# Fitting a nanobody to the strand and helix of a HicB antitoxin

An exposed β-strand beside an α-helix poses a mixed chemical problem. The strand offers backbone groups that need precisely placed hydrogen-bond partners, while the helix mingles nonpolar side chains with acidic and basic ones. Here the site belongs to a bacterial HicB family antitoxin from a type II toxin-antitoxin system, and the binder is a nanobody.

Target sequence: MNTPTSLDPNDYEVLIRRRGETDYASYCPQLAIMIKGSAHEEVEEAMKKVVLDHIDSLKSSGSVTTEAH

Starting nanobody: EVQLVESGGGLVQPGGSLRLSCAASGRTSRILSLAWYRQAPGKGRELVAGISWSGRTKYADSVKGRFTISRDNAKNTLYLQMNSLRPEDTAVYYCVAKQVVPPNPNGPQYEISDYWGQGTLVTVSS

In silico complex, binder last:
Amino acid sequence: MNTPTSLDPNDYEVLIRRRGETDYASYCPQLAIMIKGSAHEEVEEAMKKVVLDHIDSLKSSGSVTTEAH
Amino acid sequence: EVQLVESGGGLVQPGGSLRLSCAASGRTSRILSLAWYRQAPGKGRELVAGISWSGRTKYADSVKGRFTISRDNAKNTLYLQMNSLRPEDTAVYYCVAKQVVPPNPNGPQYEISDYWGQGTLVTVSS
Repeated sequence: MNTPTSLDPNDYEVLIRRRGETDYASYCPQLAIMIKGSAHEEVEEAMKKVVLDHIDSLKSSGSVTTEAH
Repeated sequence: EVQLVESGGGLVQPGGSLRLSCAASGRTSRILSLAWYRQAPGKGRELVAGISWSGRTKYADSVKGRFTISRDNAKNTLYLQMNSLRPEDTAVYYCVAKQVVPPNPNGPQYEISDYWGQGTLVTVSS
């Protein structure tokens, strides 16, 4: 399974599905993560945070040179 | 799992002020939003004010202009400044966190869960 390496939040899709009045889910295919919740905006905002946390993790672990020489 | 501890409640005269605090500990990195709810005697719980991870705030109409919600991310502490207090503000005030939690640490499915503090009593009386 390949974890995406993009630092651009726009490369991560947030797909929202409603299954009932209080039953929503968001899915990010690039991260292969689903978040269940009770409202559209709730699951959408949750996935946006997860995506941004993933990008921050990439910046910390692989994208930044820790030393010049 | 997050734990929430409220403080700052007490007895105050009408027109007075109080500042409530809510210290969050444990797994605080997954907090999506924090809020204050209140429950007056004989009534249901109602939202007073909320603040999202991105800093957006919202307030019940009954407290707009009098109450201010804020948070200190470095201390993981939520505040509610309550000014111009009225007898109808008398209630137990609860700190509530919404978090994204993975029910299975290795699974792809996450859930949004509410965590509640024990509450702090605010009494507004002459």

All structures and outcomes are computed: each verdict comes from a model's assessment of a predicted interface, not from an experiment. Numbering runs sequentially along each chain and follows no antibody convention. Each trial mutates the best design so far, called the template, and is compared with it.

At the start, the binder's CDR3 loop pairs with the target strand, the backbones of P108, Y110 and I112 bonding to those of target M34 and K36. On the helix side, binder K98 forms a salt bridge with target E42, while S29 and L32 in CDR1 and W53 in CDR2 gather around target K49.

## The helix face and the strand edge

Trial 1, W53R+I112D, is strongly disfavored by the calculation. In the template, W53 lies against target K48, K49 and L52, and I112 nestles among target I35, E42, V43 and A46. The variant cannot be placed reliably on the target. Arginine near lysines and aspartate in a largely nonpolar site are both plausible causes, but their effects cannot be separated.

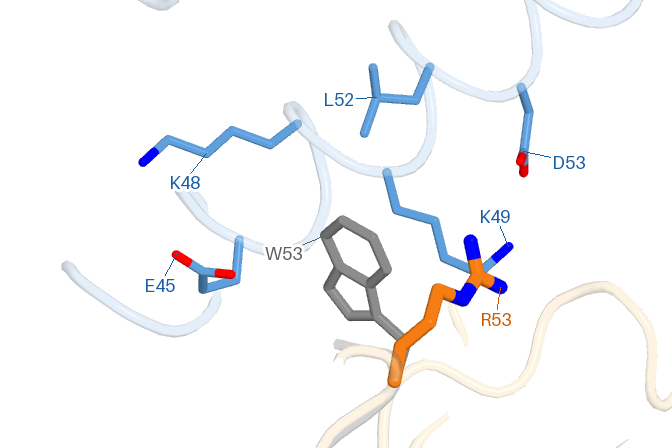
W53R is overlaid on the template's pose near target E45, K48, K49 and L52, with the old side chain gray, the new one orange and target residues blue. The close-ups each come from a single predicted structure, whose polar contacts are dashed; the description keeps to bonds found in a majority of the models.

Trial 2 makes W53N+Q109N, and predicted binding is about the same, so the template stays. Binder N53 trades the tryptophan's packing for a hydrogen bond to target E45, and N109 loses touch with target M34. Binder Y110 and I112 lose their backbone bonds to the strand, while L32 gains contact with target E45 and Y110 with target V50. The gains may offset the losses.

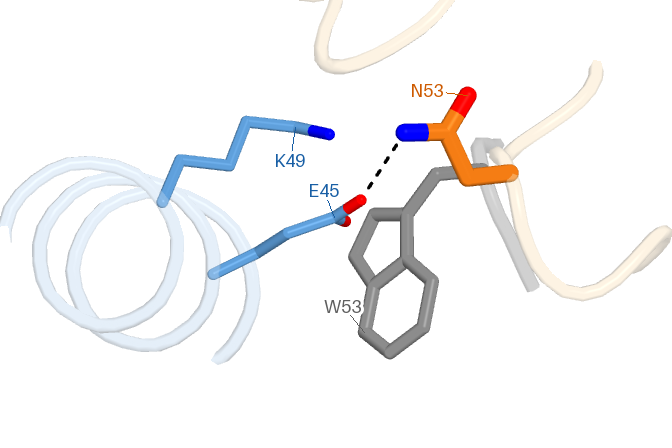
W53N is shown near target E45 and K49, with the old binder laid onto the new pose.

With Q109V+D114E in trial 3, the modelled interface improves, and both mutations enter the template. Binder residue 109 shifts its packing from target M34 to K36, whereas residue 114 has no lasting target contact before or after. Valine's β-branched shape suits a strand, making it the likelier contributor, although the trial does not isolate it.

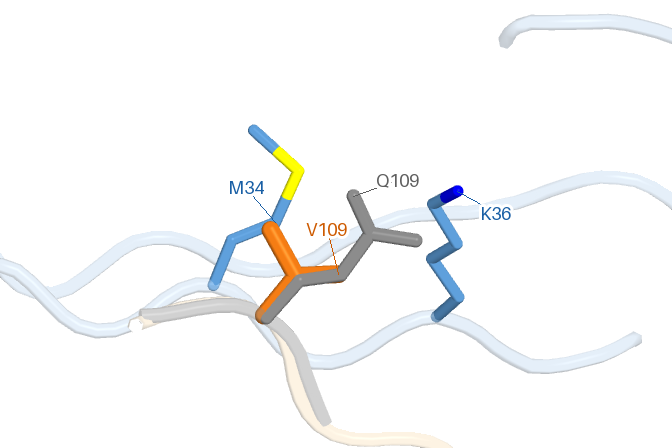
Q109V is shown beside target M34 and K36.

Trial 4, V100I+P108N, is expected to give a stronger binder and is carried forward. Binder I100 rests on target A46, as valine does. N108 keeps the backbone bond to target M34 and adds a hydrogen bond to the backbone of target A32. Either that bond or the larger nonpolar side chain at 100 could account for the gain.

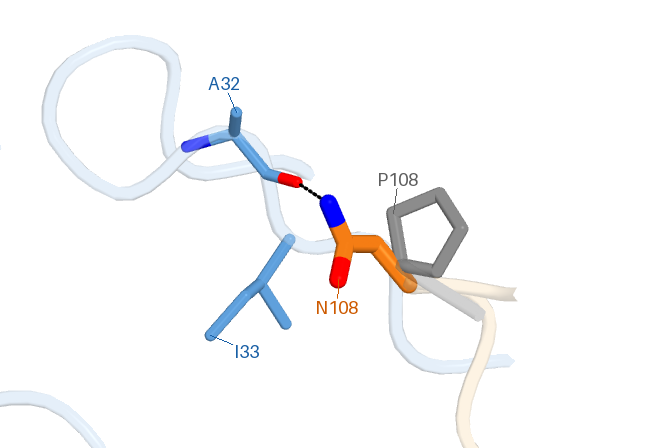
P108N is shown beside target A32 and I33.

In trial 5, W53K alone is predicted to be severely damaging. The template's tryptophan covers target K48, K49 and L52 and bonds to the backbone of target E45, but the lysine variant finds no dependable pose. Since asparagine is tolerated in trial 2, losing the ring seems an incomplete explanation. Repulsion from the target's lysines would fit both this result and the arginine variant.

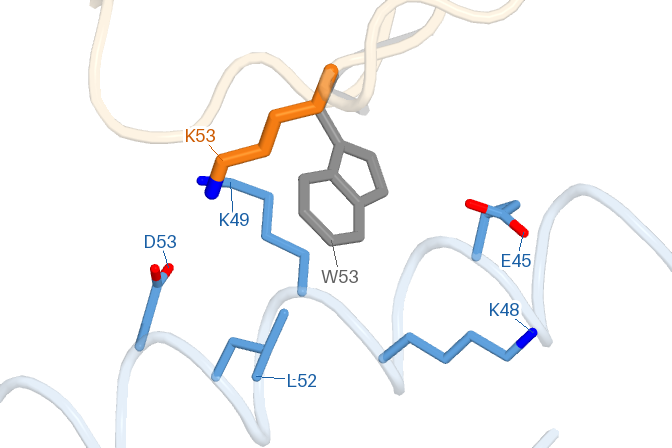
W53K is overlaid on the template's pose near target E45, K48, K49 and L52.

Trial 6 introduces V109Q+I112L, and the modelled interface deteriorates sharply. Binder Q109 retains target K36 but loses M34, and L112 retains target E42 but loses I35. A new salt bridge from binder R56 to target E41 and contact between binder I100 and target V50 do not compensate. Packing along the strand may depend on side-chain shape as well as hydrophobicity.

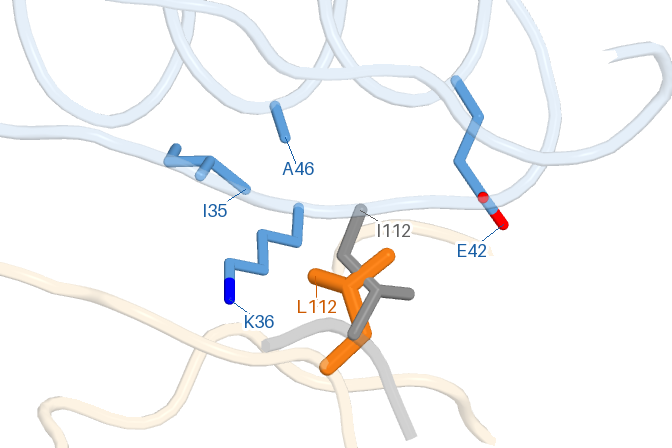
I112L is shown among target I35, K36, E42 and A46.

The variant in trial 7, N108R+V109Q, is predicted to bind worse. Binder R108 keeps the backbone pairing with target M34, lies against A32 and moves its other hydrogen bond to the backbone of target L31. Q109 holds target M34 but releases K36, and binder R56 again reaches target E41. V109Q is common to this trial and the previous one, which casts suspicion on glutamine without proving it responsible.

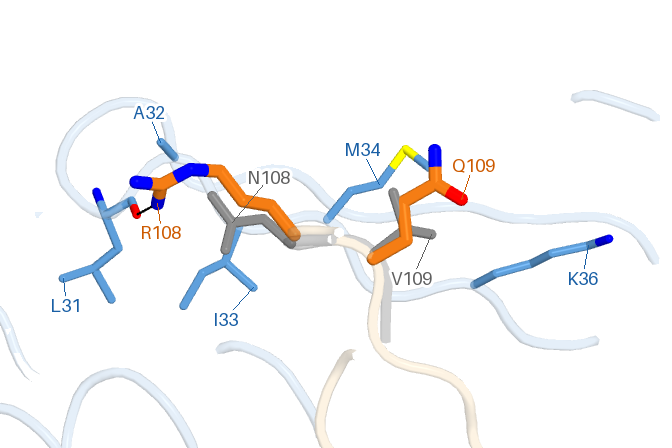
N108R+V109Q is shown along target L31, A32, I33, M34 and K36.

## CDR1 and its neighbors across the interface

Trial 8, S29D, is predicted to be tolerated, with no clear gain. The backbone hydrogen bond between binder S29 and target K49 gives way to a glancing contact. Aspartate might be expected to pair with that lysine, but no salt bridge appears.

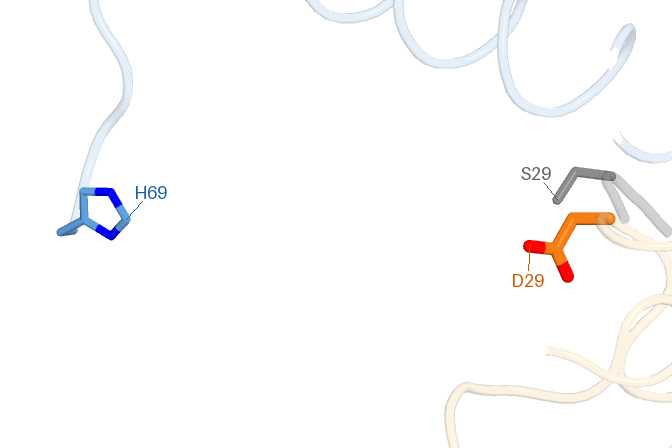
S29D is shown with target H69.

Trial 9 combines S29D+R56S, and the calculation is again indifferent. Binder D29 only grazes target K49, and the CDR2 mutation removes the salt bridge from R56 to target E45. Binder I112 meanwhile gains contact with target A46. The bridge may contribute little, or the added packing may balance its loss.

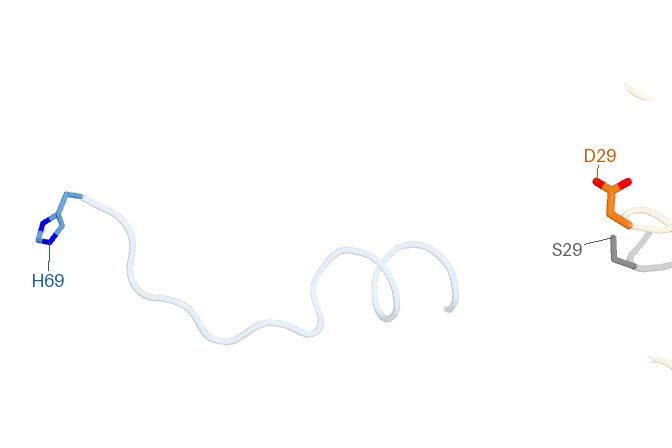
S29D, from the pair S29D+R56S, is shown with target H69.

S29V+V109M, in trial 10, leaves predicted binding essentially unchanged. Binder V29 loses the bond to target K49, and M109 merely brushes target M34, while I112 again picks up target A46. Position 29 thus appears permissive. That methionine is tolerated with so little contact suggests that direct packing is not the whole story at 109. None of these S29 variants is kept.

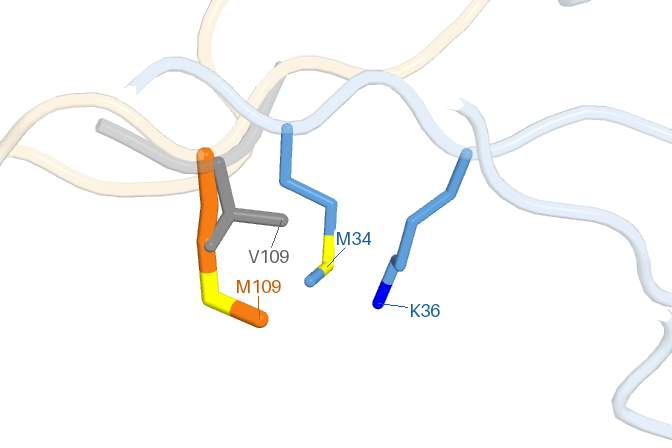
V109M is shown beside target M34 and K36.

Trial 11, I31E+Y110E, is expected to give a far weaker binder. In the template, I31 makes only marginal contact with target K49, whereas Y110 lies on target I33 and I35 and pairs its backbone with M34 and K36. No trustworthy pose emerges for the variant. Placing a carboxylate against nonpolar strand residues is the more obvious liability, although I31E may contribute.

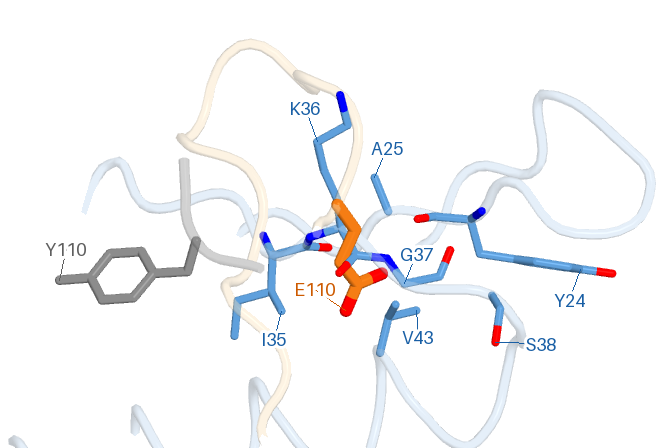
Y110E is overlaid on the template's pose near target residues including Y24, I35, K36 and V43.

## The CDR2 rim and the flanks of CDR3

In trial 12, S54D is predicted to be advantageous and joins the template. Binder S54 has no persistent target contact, and D54 sits near target E45, a like charge that would ordinarily repel it. Elsewhere, binder I112 gains packing against target V43 and A46, and S29 loses its bond to target K49. The local contacts do not explain the gain, though a small change in how the binder sits might.

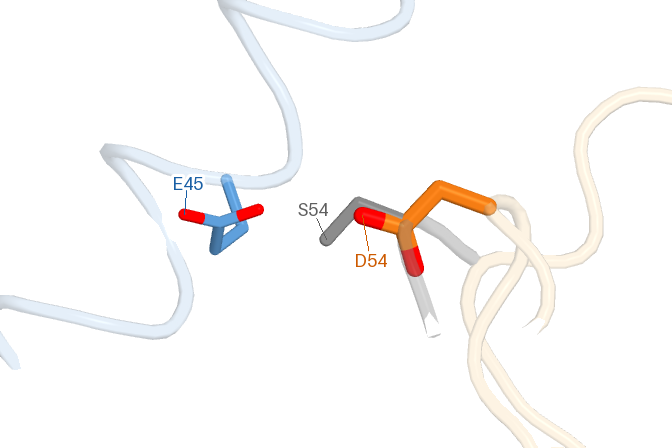
S54D is shown near target E45.

Trial 13 applies N108R+V109Q to this template, and the calculation disfavors it again. Binder R108 keeps its backbone bond and adds contact with target A32, Q109 touches target M34 as well as K36, and binder L32 reaches target E45. These added contacts do not account for the decline. Losing valine's strand preference and introducing a positive charge both remain possible causes.

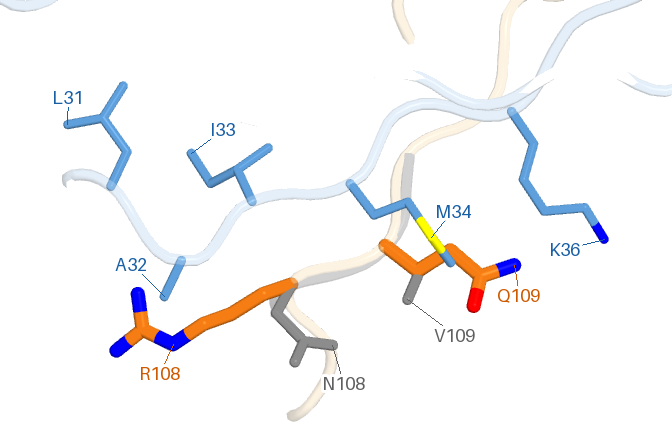
N108R+V109Q is shown beside target L31 through M34 and K36.

Trial 14, S113K, is neutral in the calculation and is not retained. Neither side chain engages the target steadily. Although it adjoins binder I112, this position accepts a charge, probably because it lies outside the packed surface.

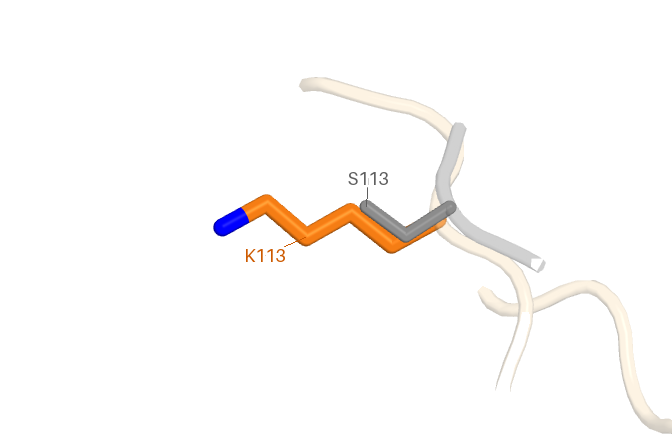
S113K is shown with no target residue close enough to draw.

With N106L in trial 15, the modelled interface is about as good as before, and the template stays. Binder residue 106 has no stable target contact in either form, though binder N108 gains contact with target I33. A nonpolar side chain presumably offers little without a surface to cover.

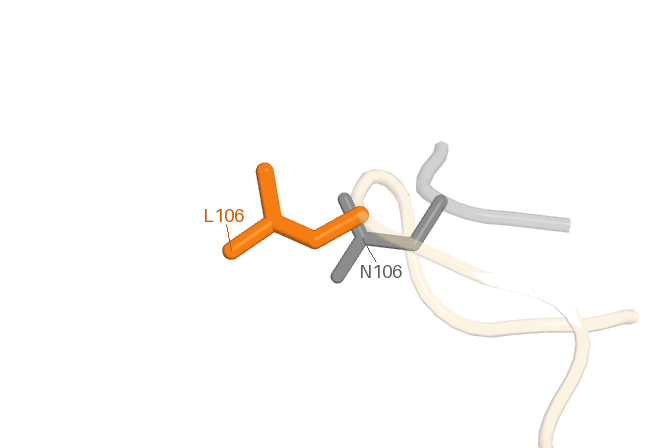
N106L is shown without any nearby target residue.

Trial 16, P103I, is favored by the calculation and is kept. Binder P103 makes no sustained target contact, but I103 reaches target K36, which binder V109 relinquishes. Lysine's long hydrocarbon stem offers a nonpolar surface, and isoleucine may cover it more effectively. Removing proline may also let the loop adjust.

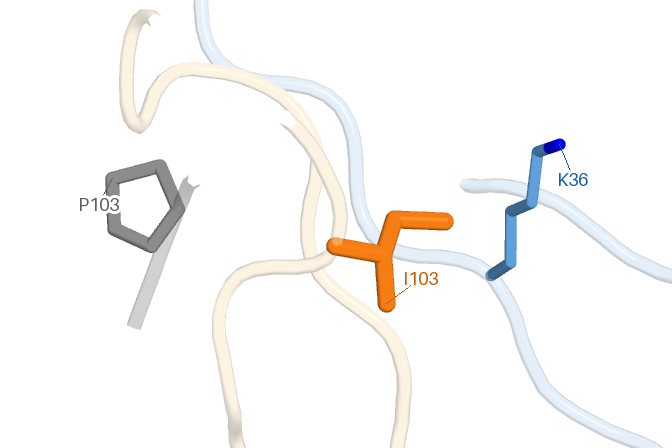
P103I is shown beside target K36, with the old binder laid onto the new pose.

## The interface as a whole

The best design comes from trial 16 and carries S54D+V100I+P103I+P108N+Q109V+D114E. Its interface is modelled with confidence, and it is predicted to bind far better than the starting nanobody.

Final sequence: EVQLVESGGGLVQPGGSLRLSCAASGRTSRILSLAWYRQAPGKGRELVAGISWDGRTKYADSVKGRFTISRDNAKNTLYLQMNSLRPEDTAVYYCVAKQIVPINPNGNVYEISEYWGQGTLVTVSS

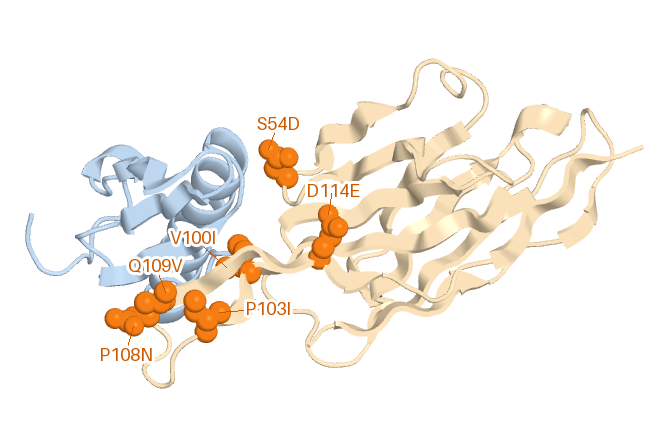
The final complex is shown with the target pale blue, the binder pale orange and side chains that differ from the start as orange spheres.

The predictions favor a binder whose CDR3 pairs with target M34 and K36 through the backbones of residues 108, 110 and 112. Nonpolar side chains surround that pairing: aromatic Y110 on target I33 and I35, I112 between strand and helix, and I103 on target K36. Binder I100, the small polar N108 and β-branched V109 belong to favored pairs of mutations, so their individual value is less certain.

Along the helix, the favored design keeps binder L32 on target A46, W53 against target K49 and L52, and K98 paired with target E42, and it has aspartate at 54. Binder positions 29, 56, 106 and 113 tolerate the substitutions tried. The predictions argue against a positive charge at 53 and, on the evidence of paired mutations, against acidic residues at 110 or 112, leucine at 112 and glutamine at 109.